Student: The target is a fluoroacetyl-CoA-specific thioesterase-like domain-containing protein from unclassified Candidatus Epulonipiscium: MIEIGSKNEIQFNIKENQTAKEMKTGGIEVFSSACMFAAMEEACFELCKKYLEPENTTVGIHMDCTHEKASLVGETVVISCEVIEVNDRKIKFSISGSTQKGIIGKGTHLRCIVNTEKFMSKLTK

The starting design is a 92-residue minibinder: GDDDDDDDDDDDDEVYTASIQKYVGGYYAEAKITVHADKDGNMKRLRFSSYFEYDDDDDDDEYRKAGPERYELFKRMIEEIQKEIMEKLKKN

Here is the predicted structure of the unmutated complex.
């Protein structure tokens, strides 16, 4: 069961294919905002799948987050999420990313539990 | 006394906003990126928000399975918006 206070973390080293010149750093490639936000959603998705019955999954319906600090290839990023609200089929998360230098981004994310077969049947219409 | 409420070094920052609203794989989606930049055009902070608006008063939701196809479409939207903002920063 997904309950308020449930947590998940994922950790990885920043790779060259996860960088961009999104922040002005004198031409130095830094960890992309898109990759950070994707990792945040992944952490939330995996948390939900761990506790859901096989016939259910979740879809993301809202994200609101910031990326405030540049990180370089080889730095370790920890992406953390915690369930802060559960309302019927909607699960709200607090999300953050950090390195040894502190928080690099934070925000919230909202997911909705759906039945996979029912969802797929509507997709084929 | 203490009347220093007008001492705002960061208030001179330029704020650039770009958004996209469209259907993504049959679902309505929107995304917004806001960038705070200094007077020299250096990006200081990026805020990202996204939303799939969906009617959820039914048990029969049309939310897509959270899978690679939908994720890749999100990544493309984010990249397109970022490119637009970065071009605006270069021009001004």
């Amino acid at each position: 069961m997904i309950e308020i206070g449930s947590k998940n973390e994922i950790q990885f080293n920043i790779k060259e294919n996860q960088t961009a010149k999104e922040m002005k750093t004198g031409g130095i490639e830094v960890f992309s905002s898109a990759c950070m936000f994707a990792a945040m959603e992944e952490a939330c998705f995996e948390l939900c799948k761990k506790y859901l019955e096989p016939e259910n999954t979740t879809v993301g319906i809202h994200m609101d987050c910031t990326h405030e600090k540049a990180s370089l290839v080889g730095e370790t990023v920890v992406i953390s999420c915690e369930v802060i609200e559960v309302n019927d089929r909607k699960i709200k998360f607090s999300i953050s990313g950090s390195t040894q230098k502190g928080i690099i981004g934070k925000g919230t994310h909202l997911r909705c539990i759906v039945n996979t077969e029912k969802f797929m049947s509507k997709l084929t219409k | 006394g203490d009347d220093d409420d007008d001492d705002d070094d960061d208030d001179d920052d330029e704020v650039y906003t770009a958004s996209i609203q469209k259907y993504v794989g049959g679902y309505y989606a929107e995304a917004k990126i806001t960038v705070h930049a200094d007077k020299d055009g250096n990006m200081k902070r990026l805020r990202f928000s996204s939303y799939f608006e969906y009617d959820d008063d039914d048990d029969d939701d049309e939310y897509r399975k959270a899978g690679p196809e939908r994720y890749e479409l999100f990544k493309r939207m984010i990249e397109e918006i970022q490119k637009e903002i970065m071009e605006k920063l270069k021009k001004n």

Where do they meet?

Tutor: The binder's third strand pairs with the target's strand from Ile61 to His67, laying binder Leu46 and Phe48 against target Phe37. The binder's second helix reaches target Ala34, Val59, Val114 and Phe119. All structures and binding outcomes here are computed, not measured.

Student: Each round changes the binder's running best. What about aspartate 58 to valine?

Tutor: This loop residue has no steady target contact. Predicted binding is about the same, so the starting design stays. Valine finds no partner either.

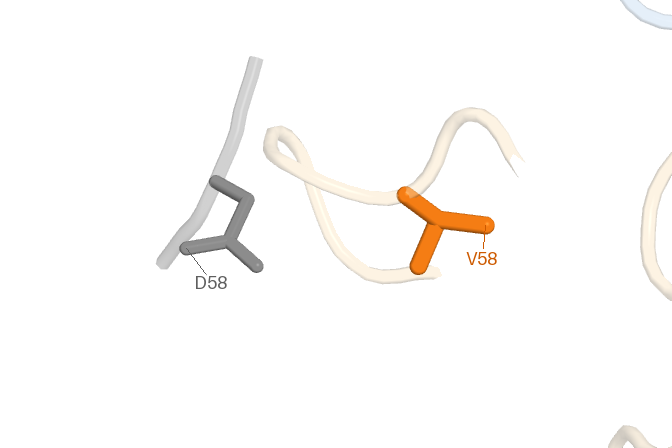
Aspartate 58 to valine, with no target residue nearby; close-ups show old side chains gray, new ones orange and target residues blue. Throughout, dashed lines are the polar contacts of just the one model drawn; a bond that most other predictions lack is treated as absent in the text.

Student: Isoleucine 78 to phenylalanine?

Tutor: Ile78, in the second helix, rests on target Ala34. The change is predicted to strengthen binding and becomes the running best. The binder shifts, and the ring reaches target Ser33, Ala34 and Phe37, probably covering this largely nonpolar patch more fully.

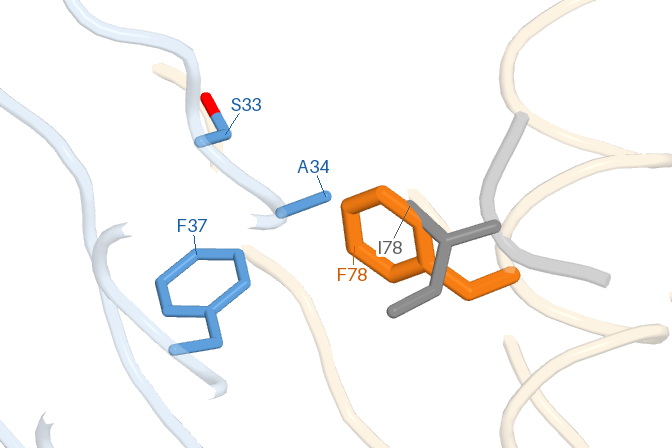
Isoleucine 78 to phenylalanine, with target Ser33, Ala34 and Phe37.

Student: Arginine 64 to alanine, with asparagine 92 to histidine?

Tutor: Helical Arg64 lies against target Lys122, and terminal Asn92 grazes target Lys24. The modelled interaction is essentially unchanged, so neither is kept. Alanine only brushes target Val114 and histidine has no steady partner, suggesting the old contacts add little.

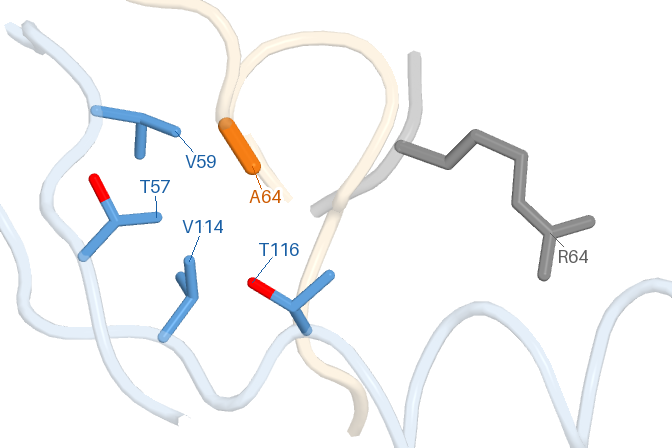
Arginine 64 to alanine, with target Thr57, Val59, Val114 and Thr116.

Student: Methionine 43 to isoleucine, serine 49 to valine and proline 68 to methionine?

Tutor: Loop residue Met43 skims target Met23, strand residue Ser49 meets target Asp64, and helical Pro68 meets target Leu123. This design is predicted to bind better, and all three carry forward. Only Val49 keeps its contact, while a shift brings binder Tyr71 onto target Glu41. Valine suits strands and removing proline may steady the helix, but the credit cannot be divided.

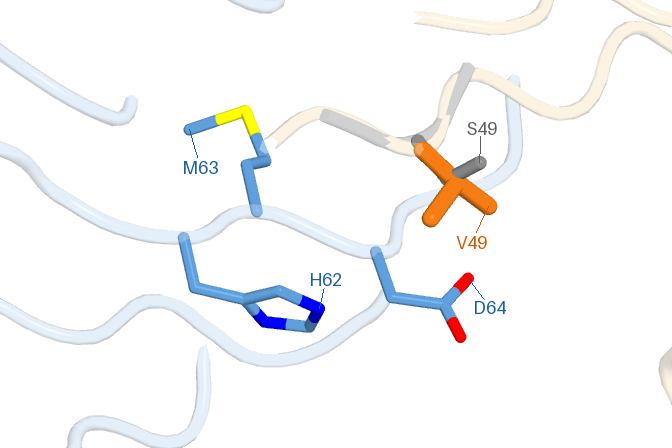
Serine 49 to valine, with target His62, Met63 and Asp64.

Student: Arginine 47 to leucine, with arginine 64 to lysine?

Tutor: Arg47, on the pairing strand, makes a salt bridge with target Asp64 and touches Thr66; binder Arg64 now contacts target Phe119. The modelled interaction gets much weaker, so both are dropped. Leu47 touches target Cys65 and Thr66, while Lys64 has no steady contact. The lost bridge is the likelier cause, since position 64 tolerated alanine earlier.

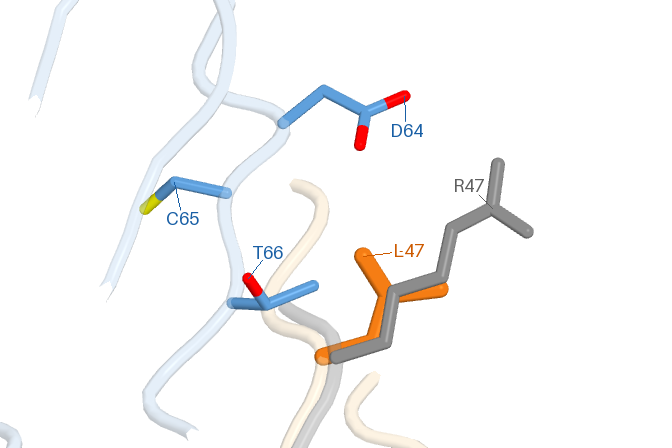
Arginine 47 to leucine, with target Asp64, Cys65 and Thr66.

Student: Phenylalanine 48 to tryptophan, phenylalanine 52 to proline and glutamate 53 to aspartate?

Tutor: Phe48 nestles against target Phe37 and Met63. Phe52 touches target Val59 and pairs backbones with Ile61, which binder Glu53 grazes. The set is predicted to impair binding greatly and is discarded. Trp48 loses target Met63, Pro52 loses the backbone hydrogen bond, and Asp53 has no steady partner. An oversized ring and proline's missing amide hydrogen could both disturb the pairing.

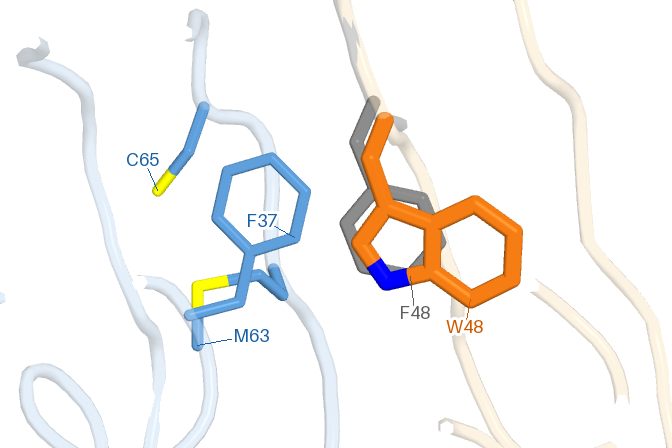
Phenylalanine 48 to tryptophan, with target Phe37, Met63 and Cys65.

Student: Phenylalanine 48 to valine, with aspartate 56 to isoleucine?

Tutor: Phe48 has those same partners, and loop residue Asp56 brushes target Lys118. The design is predicted to bind far worse and is set aside. No reliable bound arrangement emerges, so there are no contacts to read. Valine may be too small to replace the ring, though either change could matter.

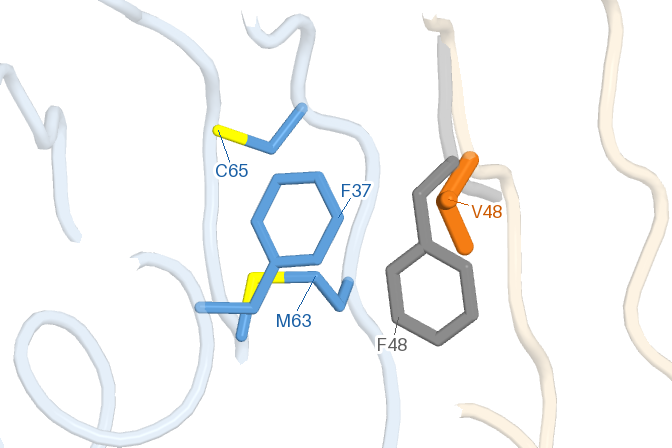
Phenylalanine 48 to valine, with target Phe37, Met63 and Cys65.

Student: Arginine 70 to tyrosine, with methionine 86 to arginine?

Tutor: Both are helical: Arg70 forms a salt bridge with target Glu41, and Met86 contacts target Glu22 and Met23. The pair is predicted to weaken binding and is not kept. Arg86 retains Met23, but Tyr70 has no steady contact and binder Tyr71 leaves Glu41. Losing the charge pair plausibly contributes.

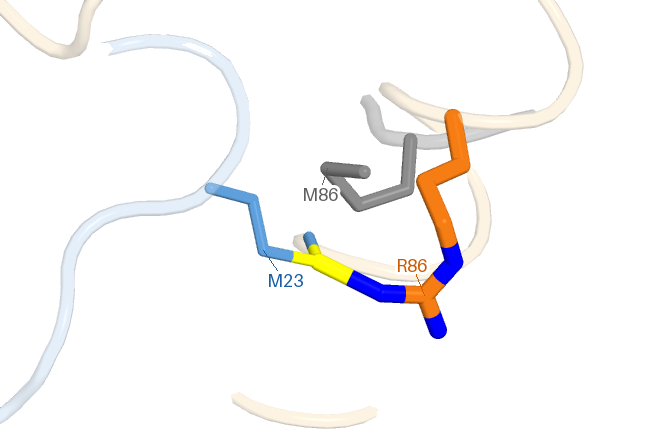
Methionine 86 to arginine, with target Met23.

Student: Aspartate 61 to serine, with glutamine 82 to proline?

Tutor: In the second helix, Asp61 lightly touches target Phe119, and Gln82 skims target Ala20 and Glu22. The modelled interaction gets weaker, so the running best stands. Ser61 settles against Phe119, while Pro82 lacks a partner and may distort the helix.

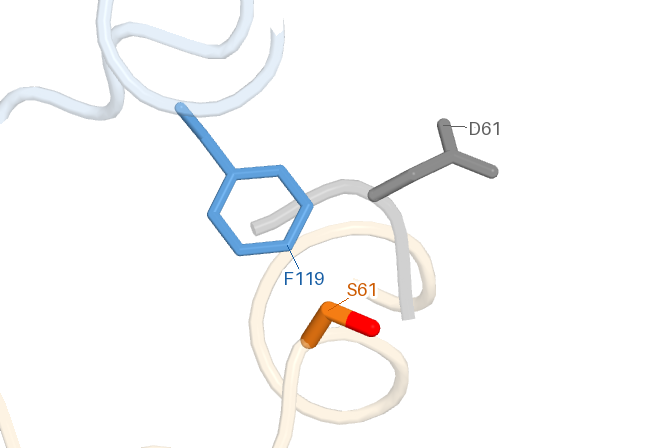
Aspartate 61 to serine, with target Phe119.

Student: Arginine 47 to glutamine, with tyrosine 63 to arginine?

Tutor: Arg47 bridges to target Asp64, and helical Tyr63 covers target Val59 and Val114. This version is predicted to bind worse and is dropped. Gln47 hydrogen-bonds to Asp64 without the charge pairing, and Arg63 leaves the valines, which presumably prefer a ring to a charge. Either loss could be responsible.

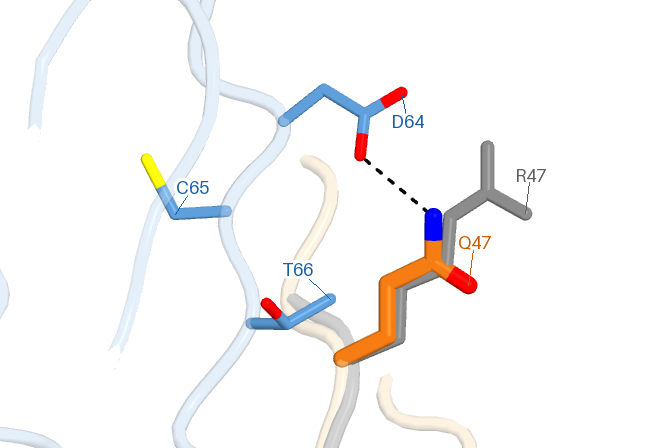
Arginine 47 to glutamine, with target Asp64, Cys65 and Thr66.

Student: Phenylalanine 52 to isoleucine, with methionine 86 to lysine?

Tutor: Phe52 touches target Val59 and Ile61; Met86 touches target Glu22 and Met23. Predicted binding holds level, and neither is adopted. The side-chain contacts go, but Ile52 keeps the backbone bond to Ile61. As the binder shifts, its Phe74 replaces Phe78 at target Ser33 and Ala34, perhaps compensating.

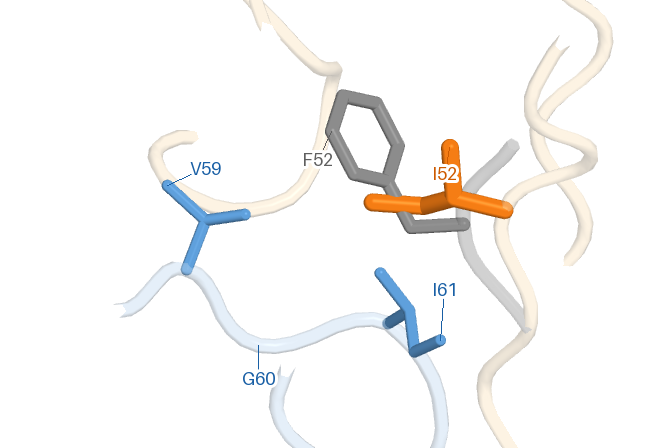
Phenylalanine 52 to isoleucine, with target Val59, Gly60 and Ile61.

Student: Tyrosine 51 to histidine, glutamate 53 to aspartate and aspartate 59 to leucine?

Tutor: Strand residue Tyr51 grazes target Ile61 and His62; in the loop, Glu53 grazes target Ile61 and Asp59 target Lys122. The trio is predicted to impair binding and is left behind. His51 meets target His62, Leu59 meets target Val114, Asp53 has no partner, and binder Tyr71 leaves target Glu41. These contacts offer no clear explanation.

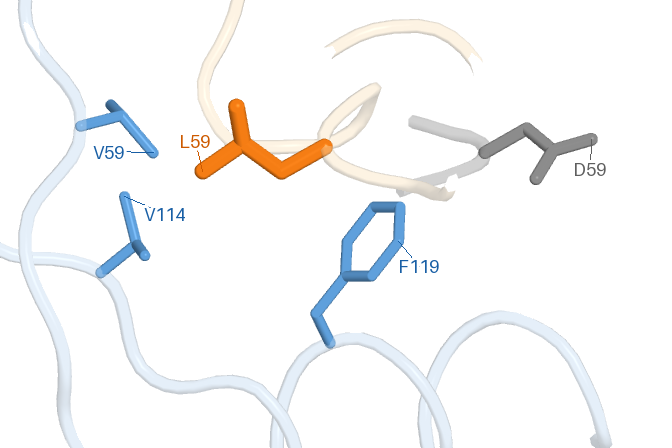
Aspartate 59 to leucine, with target Val59, Val114 and Phe119.

Student: Phenylalanine 48 to tyrosine, phenylalanine 52 to isoleucine and arginine 70 to alanine?

Tutor: Phe48 sits on target Phe37 and Met63, Phe52 on target Val59, and Arg70 bridges to target Glu41. The modelled interaction gets weaker, so none is kept. Tyr48 preserves its contacts and Ile52 its backbone bond, but Ala70 loses the bridge. That loss is again a suspect, although the added hydroxyl might also cost something.

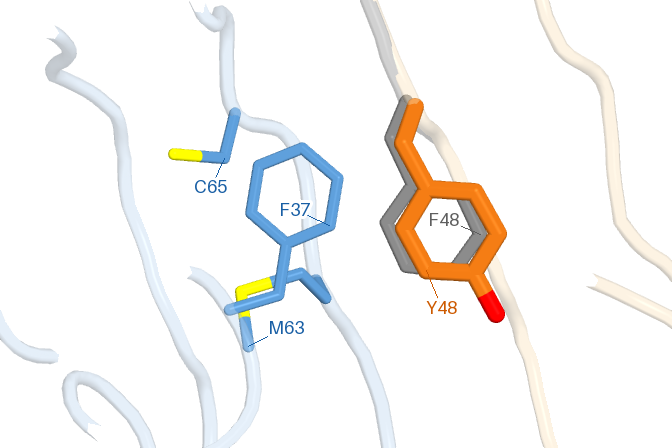
Phenylalanine 48 to tyrosine, with target Phe37, Met63 and Cys65.

Student: Phenylalanine 52 to aspartate alone?

Tutor: Phe52 contacts target Val59 and pairs with Ile61. Predicted binding hardly moves, and the running best stays. Aspartate loses Val59 but keeps the backbone bond, as isoleucine did and proline did not. The backbone seems to matter most here.

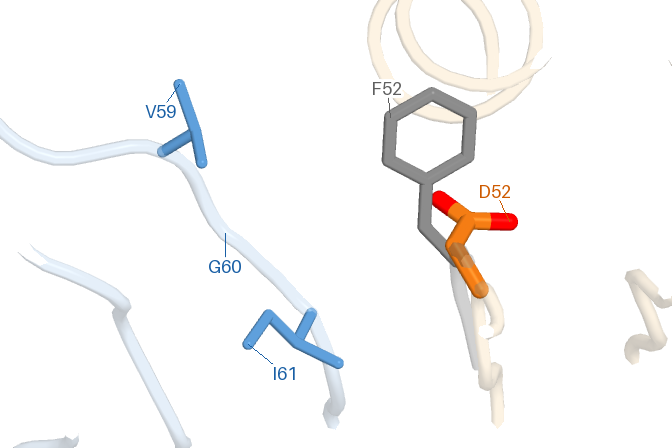
Phenylalanine 52 to aspartate, with target Val59, Gly60 and Ile61.

Student: Arginine 45 to methionine, with arginine 64 to leucine?

Tutor: Strand residue Arg45 brushes target His67 and Glu68, and Arg64 leans on target Phe119. The modelled interaction gets stronger, and both join the running best. Met45 lies on target Thr66, while Leu64 reaches target Thr57, Val59 and Val114. Leucine probably fills this nonpolar patch better than arginine, alanine or lysine, but methionine may share the credit.

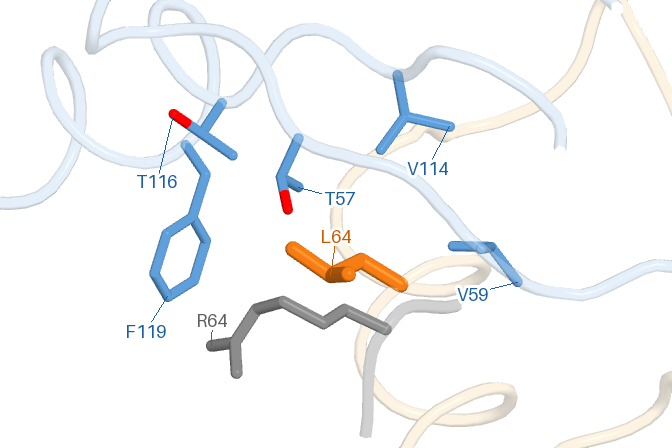
Arginine 64 to leucine, with target Thr57, Val59, Val114, Thr116 and Phe119.

Student: Glutamate 14 to isoleucine, aspartate 60 to glycine and tyrosine 71 to proline?

Tutor: Glu14, in the first strand, has no steady contact. Helical Asp60 bridges to target Arg89, touches Val114 and hydrogen-bonds to Asn115's backbone; binder Tyr71 rests on target Glu41. The set is predicted to weaken binding and is discarded. Ile14 stays clear, Gly60 only grazes target Lys122, and Pro71 only grazes Glu41. Besides losing contacts, glycine and proline may loosen the helix.

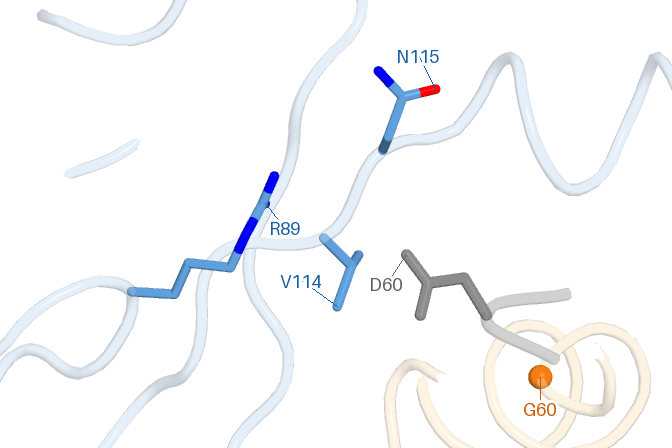
Aspartate 60 to glycine, with target Arg89, Val114 and Asn115.

Student: Tyrosine 54 to phenylalanine, glutamine 82 to methionine and methionine 86 to lysine?

Tutor: Loop residue Tyr54 contacts target Ile61 and Cys112. Gln82 and Met86 skim target Glu22, the latter also Met23. The combination is predicted to improve binding and becomes the running best. Phe54 adds target Lys90, binder Asp56 gains a bridge to target Arg89, and Met82 and Lys86 touch only lightly. Shedding the hydroxyl may suit these nonpolar neighbours, but no change is isolated.

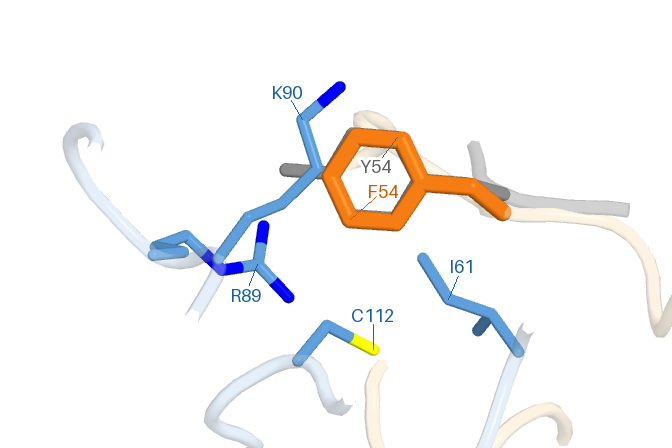
Tyrosine 54 to phenylalanine, with target Ile61, Arg89, Lys90 and Cys112.

Student: Which design is best overall?

Tutor: That one, predicted to bind far better than the start: GDDDDDDDDDDDDEVYTASIQKYVGGYYAEAKITVHADKDGNIKMLRFVSYFEFDDDDDDDEYLKAGMERYELFKRMFEEIMKEIKEKLKKN

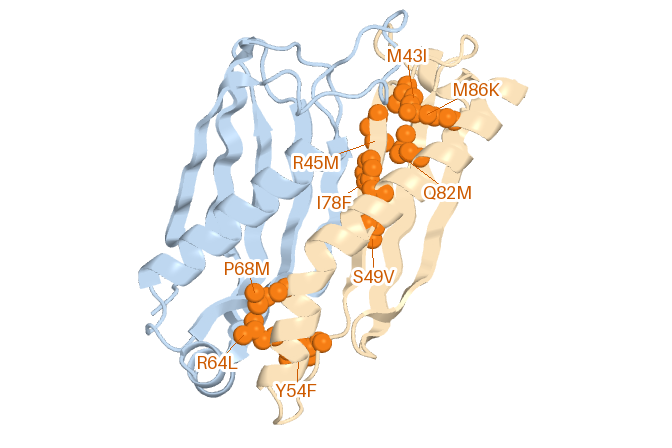
The final complex, target pale blue and binder pale orange, with side chains that differ from the start as orange spheres.

Student: So what does this target want?

Tutor: The predictions favor a strand pairing through binder positions 46, 48, 50 and 52 with target His67, Cys65, Met63 and Ile61. They favor phenylalanine at binder 48 and 78 around target Phe37, and binder Tyr63 and Leu64 over the patch around target Val114, with Phe54 beside target Cys112. Opposite charges complete the interface: binder Arg47 with target Asp64, binder Arg70 with target Glu41, and binder Asp56 and Asp60 with target Arg89.

They disfavor removing those charges, resizing Phe48, or putting proline into the pairing strand or second helix, though that evidence comes from combined changes. Binder position 52 appears tolerant as long as its backbone bond survives.